# Mutating a minibinder against a Balneolaceae peptidase C-terminal domain protein

The target was a peptidase C-terminal archaeal/bacterial domain-containing protein from Balneolaceae.

Target sequence: MIKRISLGIAMLTILCIPTQAQSYTDVVWTQIQNAYDNISDRGYSVKNYIIGTINEGSDNDWTFYLDSSKEYVFQGFCDEDCEDLDLYLYDSEGNEMDSDIEEDDYPVVYLDSERSGRYKVSVTMYSCSVEPCYFGLAVFQK

Starting minibinder: MIKIKKIKKEVSLEGKKVEVGIFVLDDKVLLQLSLKDKKGNEYIIGFDLEVEPDEIEYVDDEVIKNALEKYIKNQIFGMSFEEFLDLLQ

Modelled complex:
């Protein structure tokens, strides 16, 4: 009889632990909410956000139409398995407008442009300890 | 912080039934969707519905359709609304 092993605390069976892991998108969503709380005092509002999975060495690109009369902040987010997420911002001609390649998991880039048009944001997973990593990208505007 | 209830709602978009989420974040009402691209990658996307929080009970299929068409025009270059519906989960 297994008894006890059923052991209370432990519980062991796999089911107990993975339950937390099944909310990876909720973790990233919470990070996005926290970032909004920090930036909203400066007059920014949320334009949109994206949550997804991304493997080490992969890119995830998104195109946005941006209005030159507004200011934009793009912020990346990563779950706890993510060790280095990079952001790049390009104009419609492929010119790099900004990038954040510091070794952290909360990169931030800004658009300071006089031209409305389509811009590309590239989310790059440089280092992920346990694949797949969950990433977020939030777009704030003022 | 403001506690936000997620409202799950089934909508009909051009004959396709899709479940969407509606969140209030501070003074913004966000529409949240799940999609899967042609490579099989899964995403959750959200964007401003441009309605007031006290108007959420009146959000219907048409409000959501119009918001999606605007979003697609601004975010997914070259894709028609019908093509976008094929990606929704």
């Amino acid at each position: 009889m297994i008894k006890r092993i059923s052991l209370g605390i432990a519980m062991l069976t796999i089911l107990c632990i993975p339950t937390q892991a099944q909310s990876y998108t909720d973790v990233v969503w919470t990070q996005i909410q926290n970032a909004y709380d920090n930036i909203s005092d400066r007059g920014y509002s949320v334009k949109n956000y994206i949550i997804g999975t991304i493997n080490e060495g992969s890119d995830n690109d998104w195109t946005f139409y941006l209005d030159s009369s507004k200011e934009y902040v793009f912020q990346g987010f990563c779950d706890e398995d993510c060790e280095d997420l990079d952001l790049y911002l390009y104009d419609s001609e492929g010119n790099e407008m900004d990038s954040d390649i510091e070794e952290d998991d909360y990169p931030v880039v800004y658009l300071d442009s006089e031209r409305s048009g389509r811009y590309k944001v590239s989310v790059t997973m440089y280092s992920c300890s346990v694949e797949p990593c969950y990433f977020g990208l939030a777009v704030f505007q003022k | 912080m403001i506690k936000i209830k997620k409202i799950k709602k089934e909508v009909s978009l051009e004959g396709k039934k899709v479940e969407v989420g509606i969140f209030v974040l501070d003074d913004k009402v966000l529409l949240q969707l799940s999609l899967k691209d042609k490579k099989g990658n899964e995403y959750i996307i959200g964007f401003d519905l441009e309605v007031e929080p006290d108007e959420i009970e009146y959000v219907d299929d048409e409000v959501i359709k119009n918001a999606l068409e605007k979003y697609i025009k601004n975010q997914i270059f070259g894709m028609s609304f019908e093509e976008f519906l094929d990606l929704l989960q």

All structures and binding outcomes described here were computed, not measured.

## Trial 1

With Val24Ser + Leu30Phe + Gln75Lys, the modelled interface deteriorated relative to the starting design, which remained the working design. Binder position 24 had no steady target contact in either form. On strand 3, the larger Phe30 packed against target Val46 and Tyr49, whereas leucine had only grazed Tyr49. On helix 2, Gln75 had rested on target Phe64, but lysine merely brushed that ring and its neighbours. This lost packing may have contributed, although the three mutations were not separated.

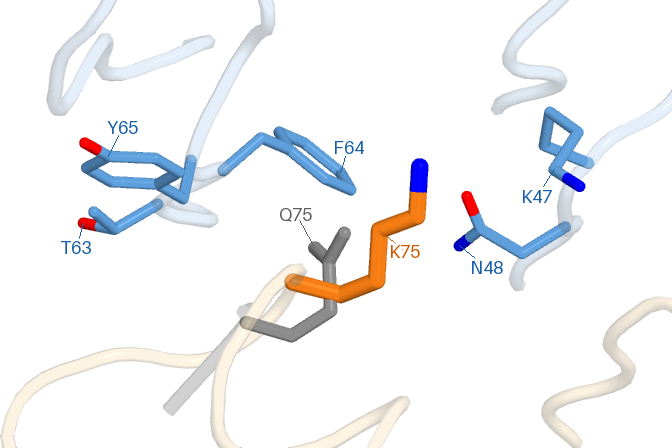
Gln75Lys near target Lys47, Asn48, Thr63, Phe64 and Tyr65, with the old side chain in gray, the new one in orange and target residues in blue. Dashes in these pictures mark polar contacts in a single prediction; a bond that most other predictions lack is treated as absent in the text.

## Trial 2

Phe47Ile + Gln75Arg left predicted affinity essentially unchanged and was not kept. On binder strand 4, Ile47 skimmed target Lys47 and Asn48 just as phenylalanine had. Arg75, whose flat guanidinium group can lie against aromatic rings, packed on target Trp62 as well as Phe64. Binder Asp48 also formed a salt bridge with target Lys47, but the added contacts brought no net benefit.

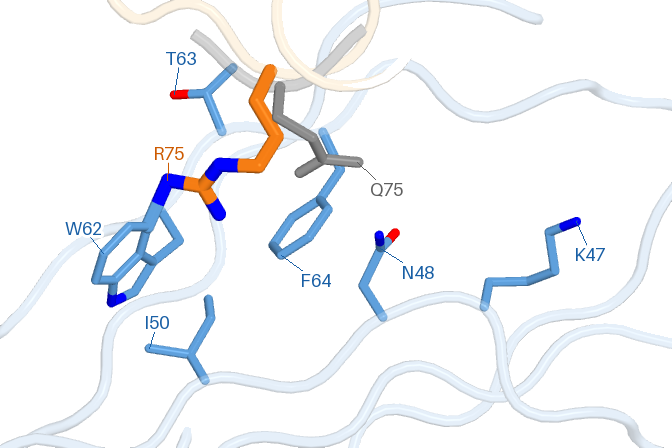
Gln75Arg with target Lys47, Asn48, Ile50, Trp62, Thr63 and Phe64.

## Trial 3

Leu25Val + Leu30Thr + Ile44Met was predicted to destabilize the complex and was discarded. Leu25, on binder strand 2, had packed against Gln33 and Tyr36 of a target helix. In the shifted pose, the shorter valine met target Trp29 instead. Thr30 packed on target Tyr49, while Met44 preserved isoleucine's contact with target Thr25 and its backbone hydrogen bond to Ile51. Shortening residue 25 was one plausible cost.

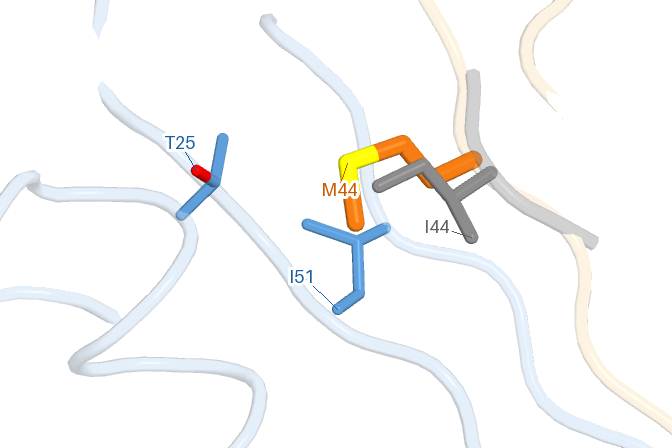
Ile44Met beside target Thr25 and Ile51.

## Trial 4

The modelled interface held level with Met1Ile + Ile44Met + Asn74Arg, so the working design stood. Binder residue 1 barely reached target Asp37 before or after. Met44 kept its backbone bond and packed on both Thr25 and Ile51 of the target, suggesting that methionine alone did not explain trial 3. Arg74 lost the backbone hydrogen bond that asparagine had made with target Tyr65, but binder Gln75 bonded to that backbone instead, perhaps compensating.

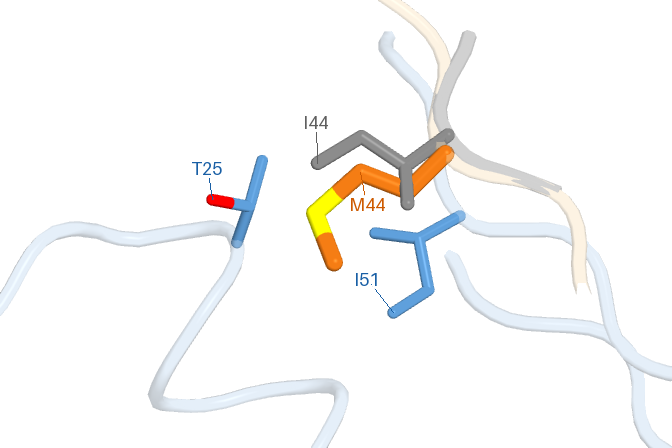
Ile44Met with target Thr25 and Ile51.

## Trial 5

Phe23Gly + Ile44Val was expected neither to enhance nor to reduce affinity, and was set aside. Removing the ring from binder strand 2 abolished its packing on target Trp29. Val44 lost contact with target Thr25 but kept the backbone bond to Ile51. Meanwhile, binder Gln32, Ile45 and Phe77 gained packing on target Tyr49, Trp62 and Thr63, respectively. Either the lost contacts mattered little or these gains offset them.

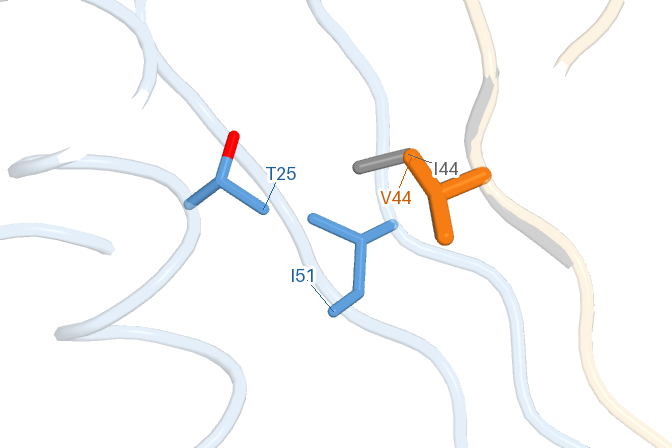
Ile44Val alongside target Thr25 and Ile51.

## Trial 6

Ile44Leu + Gly46Met + Phe77Asp was expected to reduce affinity and was dropped. Leu44 packed on target Ile51 instead of Thr25, and Asp77, in a binder loop, added a salt bridge to target Arg118. On strand 4, Gly46 had paired with target Tyr49 through the backbone. Methionine kept that bond and pushed a side chain among target Trp29, Tyr49 and Ile51, while binder Gln32 lost its hydrogen bond to Tyr49. Crowding at the strand pairing may have outweighed the new contacts.

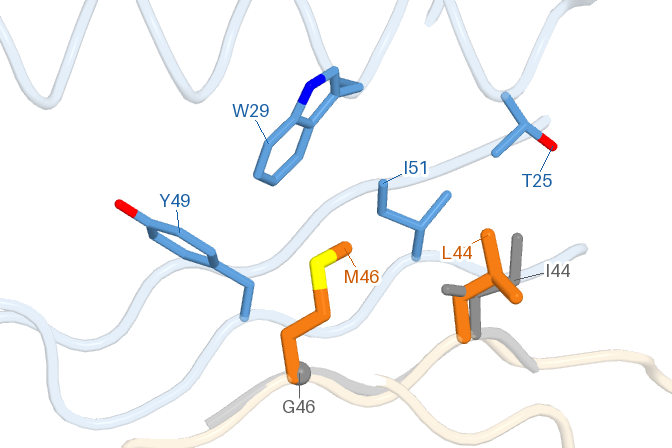
Gly46Met and Ile44Leu with target Thr25, Trp29, Tyr49 and Ile51.

## Trial 7

Predicted stability was much the same after Asp27His + Glu42Gln, and neither mutation was retained. Binder loop residue 27 made no lasting target contact in either form. On strand 4, Gln42 only skirted target Ile51, Gly52 and Thr53, as glutamate had. Both acidic groups appeared dispensable, consistent with their peripheral positions.

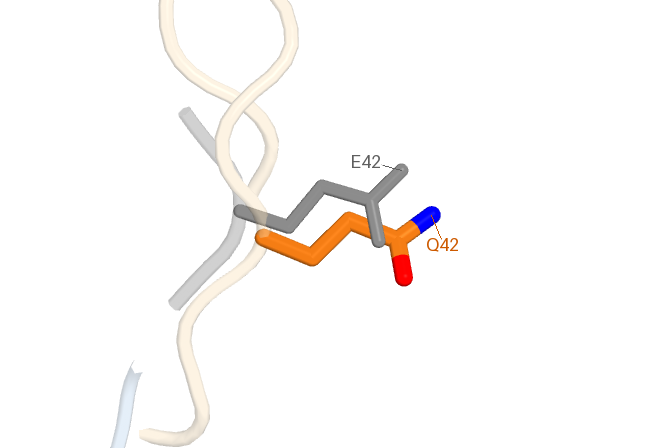
Glu42Gln, with no target residue close enough to be drawn.

## Trial 8

Leu30Gln + Glu42Lys + Phe47Tyr made the modelled interface deteriorate sharply, leaving the working design in place. All three sites touched the target only lightly, before and after: Gln30 lay near target Val46 and Tyr49, Lys42 near target residues 51 to 53, and Tyr47 near target residues 47 to 49. These contacts did not explain so large a loss. Polar groups replacing hydrophobic ones at binder positions 30 and 47 might have disturbed the binder's own packing.

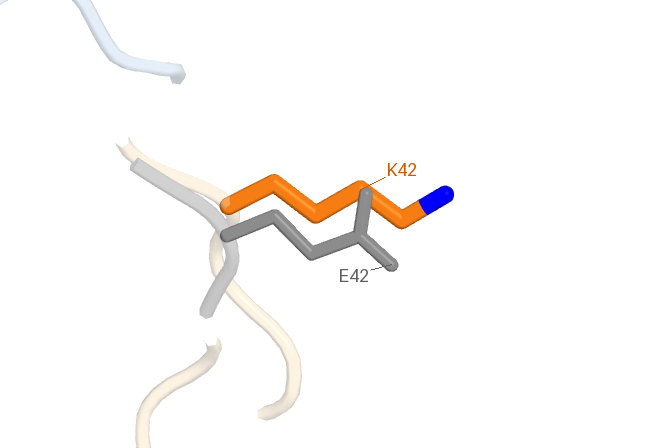
Glu42Lys, with no target residue near enough to appear.

## Trial 9

Phe47Leu + Tyr71His made no appreciable difference to predicted affinity and was not adopted. Leu47 stayed in glancing contact with target Lys47 and Asn48, and His71, on helix 2, brushed target Asn48 as tyrosine had. Together with trial 2, this suggested that binder position 47 did not need an aromatic ring.

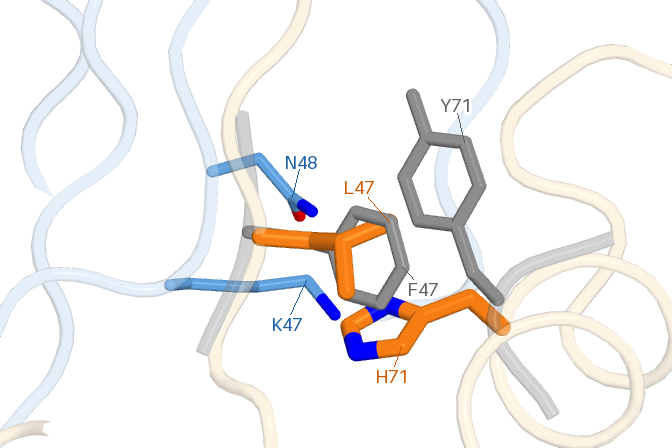
Phe47Leu and Tyr71His near target Lys47 and Asn48.

## Trial 10

With Lys6Glu + Gln75Asn, the modelled interface improved, and this variant became the working design. On binder strand 1, Glu6 just reached target Leu15, where lysine had made no steady contact. Asn75, one methylene shorter than glutamine, still packed on target Phe64. The pose shifted: binder Gln32, Asn74 and Phe77 gained packing on target Tyr49, Tyr65 and Thr63, respectively, while binder Ile45 left target Ile50. The benefit may have come from this reseating, but neither mutation could be credited alone.

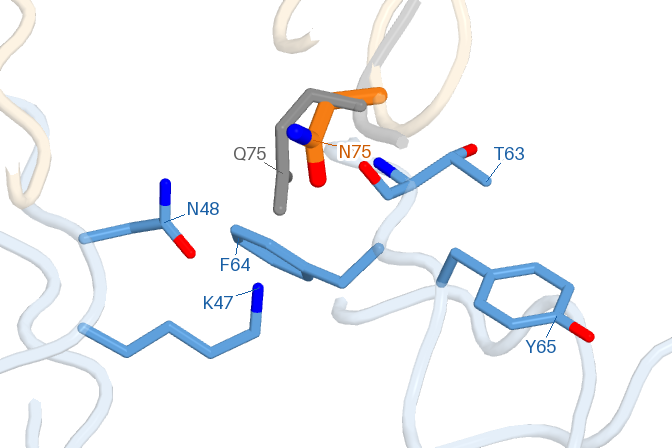
Gln75Asn with target Lys47, Asn48, Thr63, Phe64 and Tyr65.

## Trial 11

Phe47Met + Asn75Gln was predicted to leave the complex about as stable as the new working design, and was not kept. Binder Phe47 had by now packed on target Asn48, which methionine only grazed. The restored Gln75 still lay on target Phe64, and the pose moved, costing binder Asp26 its packing on target Tyr36. Since glutamine returned without evident penalty, asparagine was doubtful as the sole source of the preceding gain.

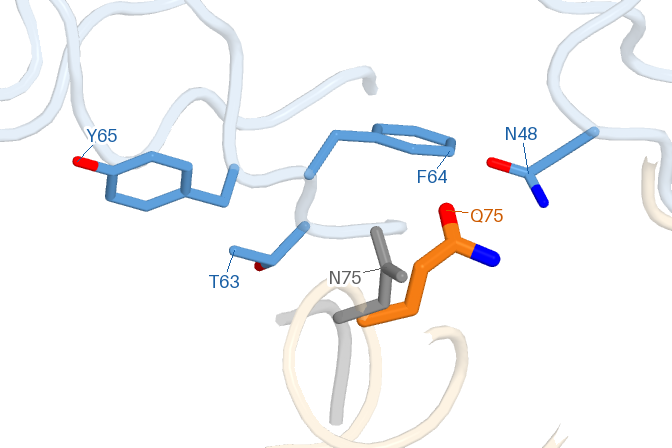
Asn75Gln with target Asn48, Thr63, Phe64 and Tyr65.

## Trial 12

Expected affinity stayed level with Ile4Val + Asp26Gly, and the working design was unchanged. As the pose shifted, binder loop residue 4 traded target Gln33 for Trp29, and binder Ile2 moved from target Tyr36 and Asp37 to Trp29. Gly26 gave up aspartate's hydrogen bond and packing with target Tyr36. The target helix thus seemed to accept more than one arrangement of hydrophobic partners, without requiring that bond.

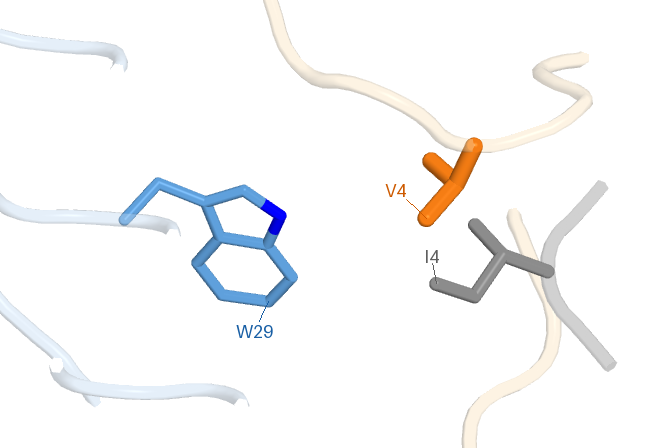
Ile4Val near target Trp29, with the old binder laid onto the new pose.

## Trial 13

Phe23Leu + Leu30Arg + Phe47Tyr was predicted to destabilize the complex severely and was rejected. In the working design, the three original residues had packed on target Trp29, Val46 and Asn48, respectively. The variant could not be placed reliably, so its contacts were unknown. Arginine would be a poor partner for a nonpolar valine. As in trial 8, however, a polar residue 30 came together with Tyr47, and their effects could not be separated.

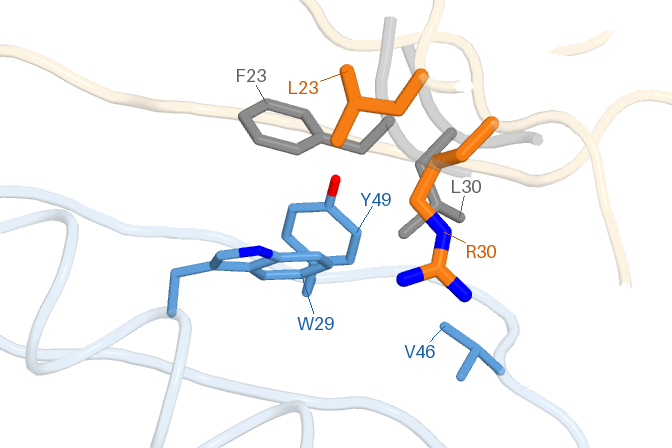
Leu30Arg and Phe23Leu with target Trp29, Val46 and Tyr49.

## Trial 14

Phe23Trp + Gly46Leu + Asn75Tyr was expected to reduce affinity greatly and was also discarded. Trp23 reached target Thr25 as well as Trp29, and Tyr75 maintained packing on target Phe64. Leu46 kept the backbone bond to target Tyr49 but pressed against that residue and Trp29. The pose shifted, pulling binder Ile2 off target Tyr36 and Asp37 and binder Ile4 off target Gln33. Two enlarged side chains beside target Trp29 may have overfilled the space, echoing Met46 in trial 6.

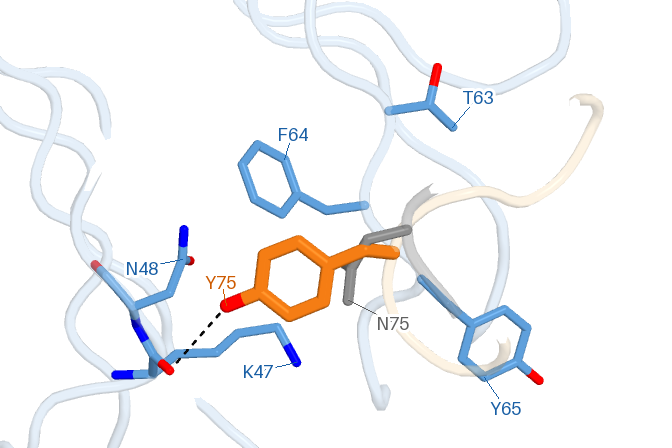
Asn75Tyr with target Lys47, Asn48, Thr63, Phe64 and Tyr65.

## Trial 15

The modelled interface deteriorated markedly with Ile2Ala + Gly46Pro + Phe77Met, none of which was carried forward. Ala2 lost isoleucine's packing on target Tyr36 and Asp37. Pro46 touched target Tyr49 but no longer paired with its backbone, as befits a residue lacking an amide hydrogen. Met77 retained target Arg118 but not Thr63. In the altered pose, binder Leu25 and Leu30 also left target Tyr36 and Val46. Broken strand pairing was a likely contributor.

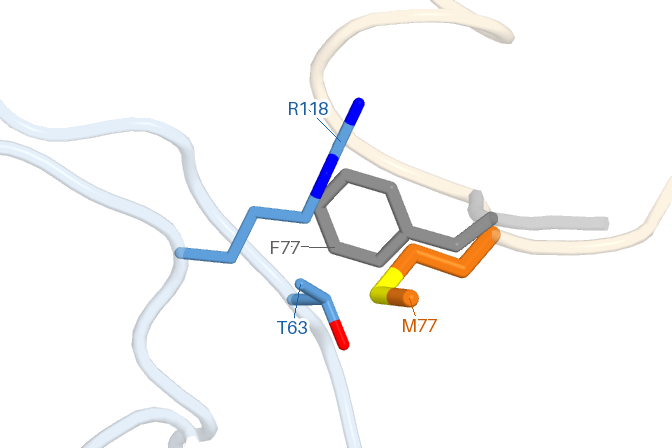
Phe77Met beside target Thr63 and Arg118.

## Trial 16

Ile2Val + Asp26Gly + Phe77Pro was predicted to stabilize the complex and became the working design. Val2 kept packing on target Tyr36, though not Asp37, while Gly26 again gave up the hydrogen bond to Tyr36. Pro77 rested on target Arg118 without reaching Thr63. The pose shifted, and the backbones of binder Lys73 and Asn74 bonded to target Arg118, while Asn74 lost its backbone bond to target Tyr65. Proline's rigidity may have helped position the end of helix 2, although no variant isolated it.

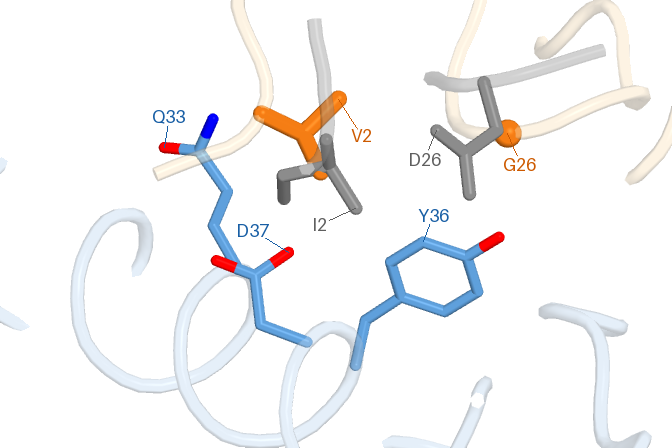
Ile2Val and Asp26Gly near target Gln33, Tyr36 and Asp37.

## The resulting design

The best design overall was that of trial 16, carrying Ile2Val + Lys6Glu + Asp26Gly + Gln75Asn + Phe77Pro. Its interface was modelled with confidence and was much improved over the start.

Final minibinder: MVKIKEIKKEVSLEGKKVEVGIFVLGDKVLLQLSLKDKKGNEYIIGFDLEVEPDEIEYVDDEVIKNALEKYIKNNIPGMSFEEFLDLLQ

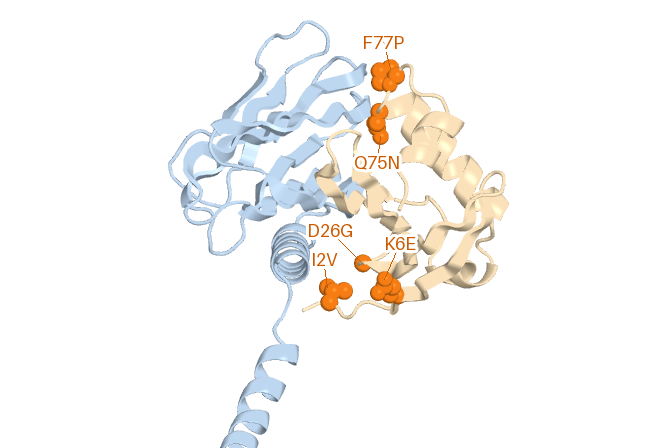
The final complex, with the target in pale blue, the binder in pale orange and side chains differing from the start as orange spheres.

## What the predictions favored

The predictions favored a binder strand paired with the target, with backbone bonds from binder residues 44, 46 and 48 to target Ile51, Tyr49 and Lys47. Glycine appeared best at 46, since every variant with methionine, leucine or proline there fared worse. Position 44 tolerated isoleucine, valine or methionine. Alongside, binder Tyr43 packed on target Gly52, Asn60, Trp62 and Phe135, Ile45 packed on Trp62, and Gln32 bonded to Tyr49, although none of these three was varied.

Hydrophobic residues at binder positions 2, 4, 23 and 25 covered the target helix bearing Trp29, Gln33 and Tyr36, though the ring at 23 could be spared. Leucine was favored at 30, against target Val46, as every replacement occurred in a poorer variant. Position 47 accepted several nonpolar side chains, whereas tyrosine appeared only in much poorer designs.

Near target residues 63 to 65, the models accepted asparagine, glutamine or arginine at binder position 75. The best design met target Arg118 with Pro77 and backbone hydrogen bonds, and new salt bridges came with no net gain. Because mutations were always combined, these preferences remained inferences, but the predictions argued against bulk or proline at 46 and against pairing a polar residue 30 with Tyr47.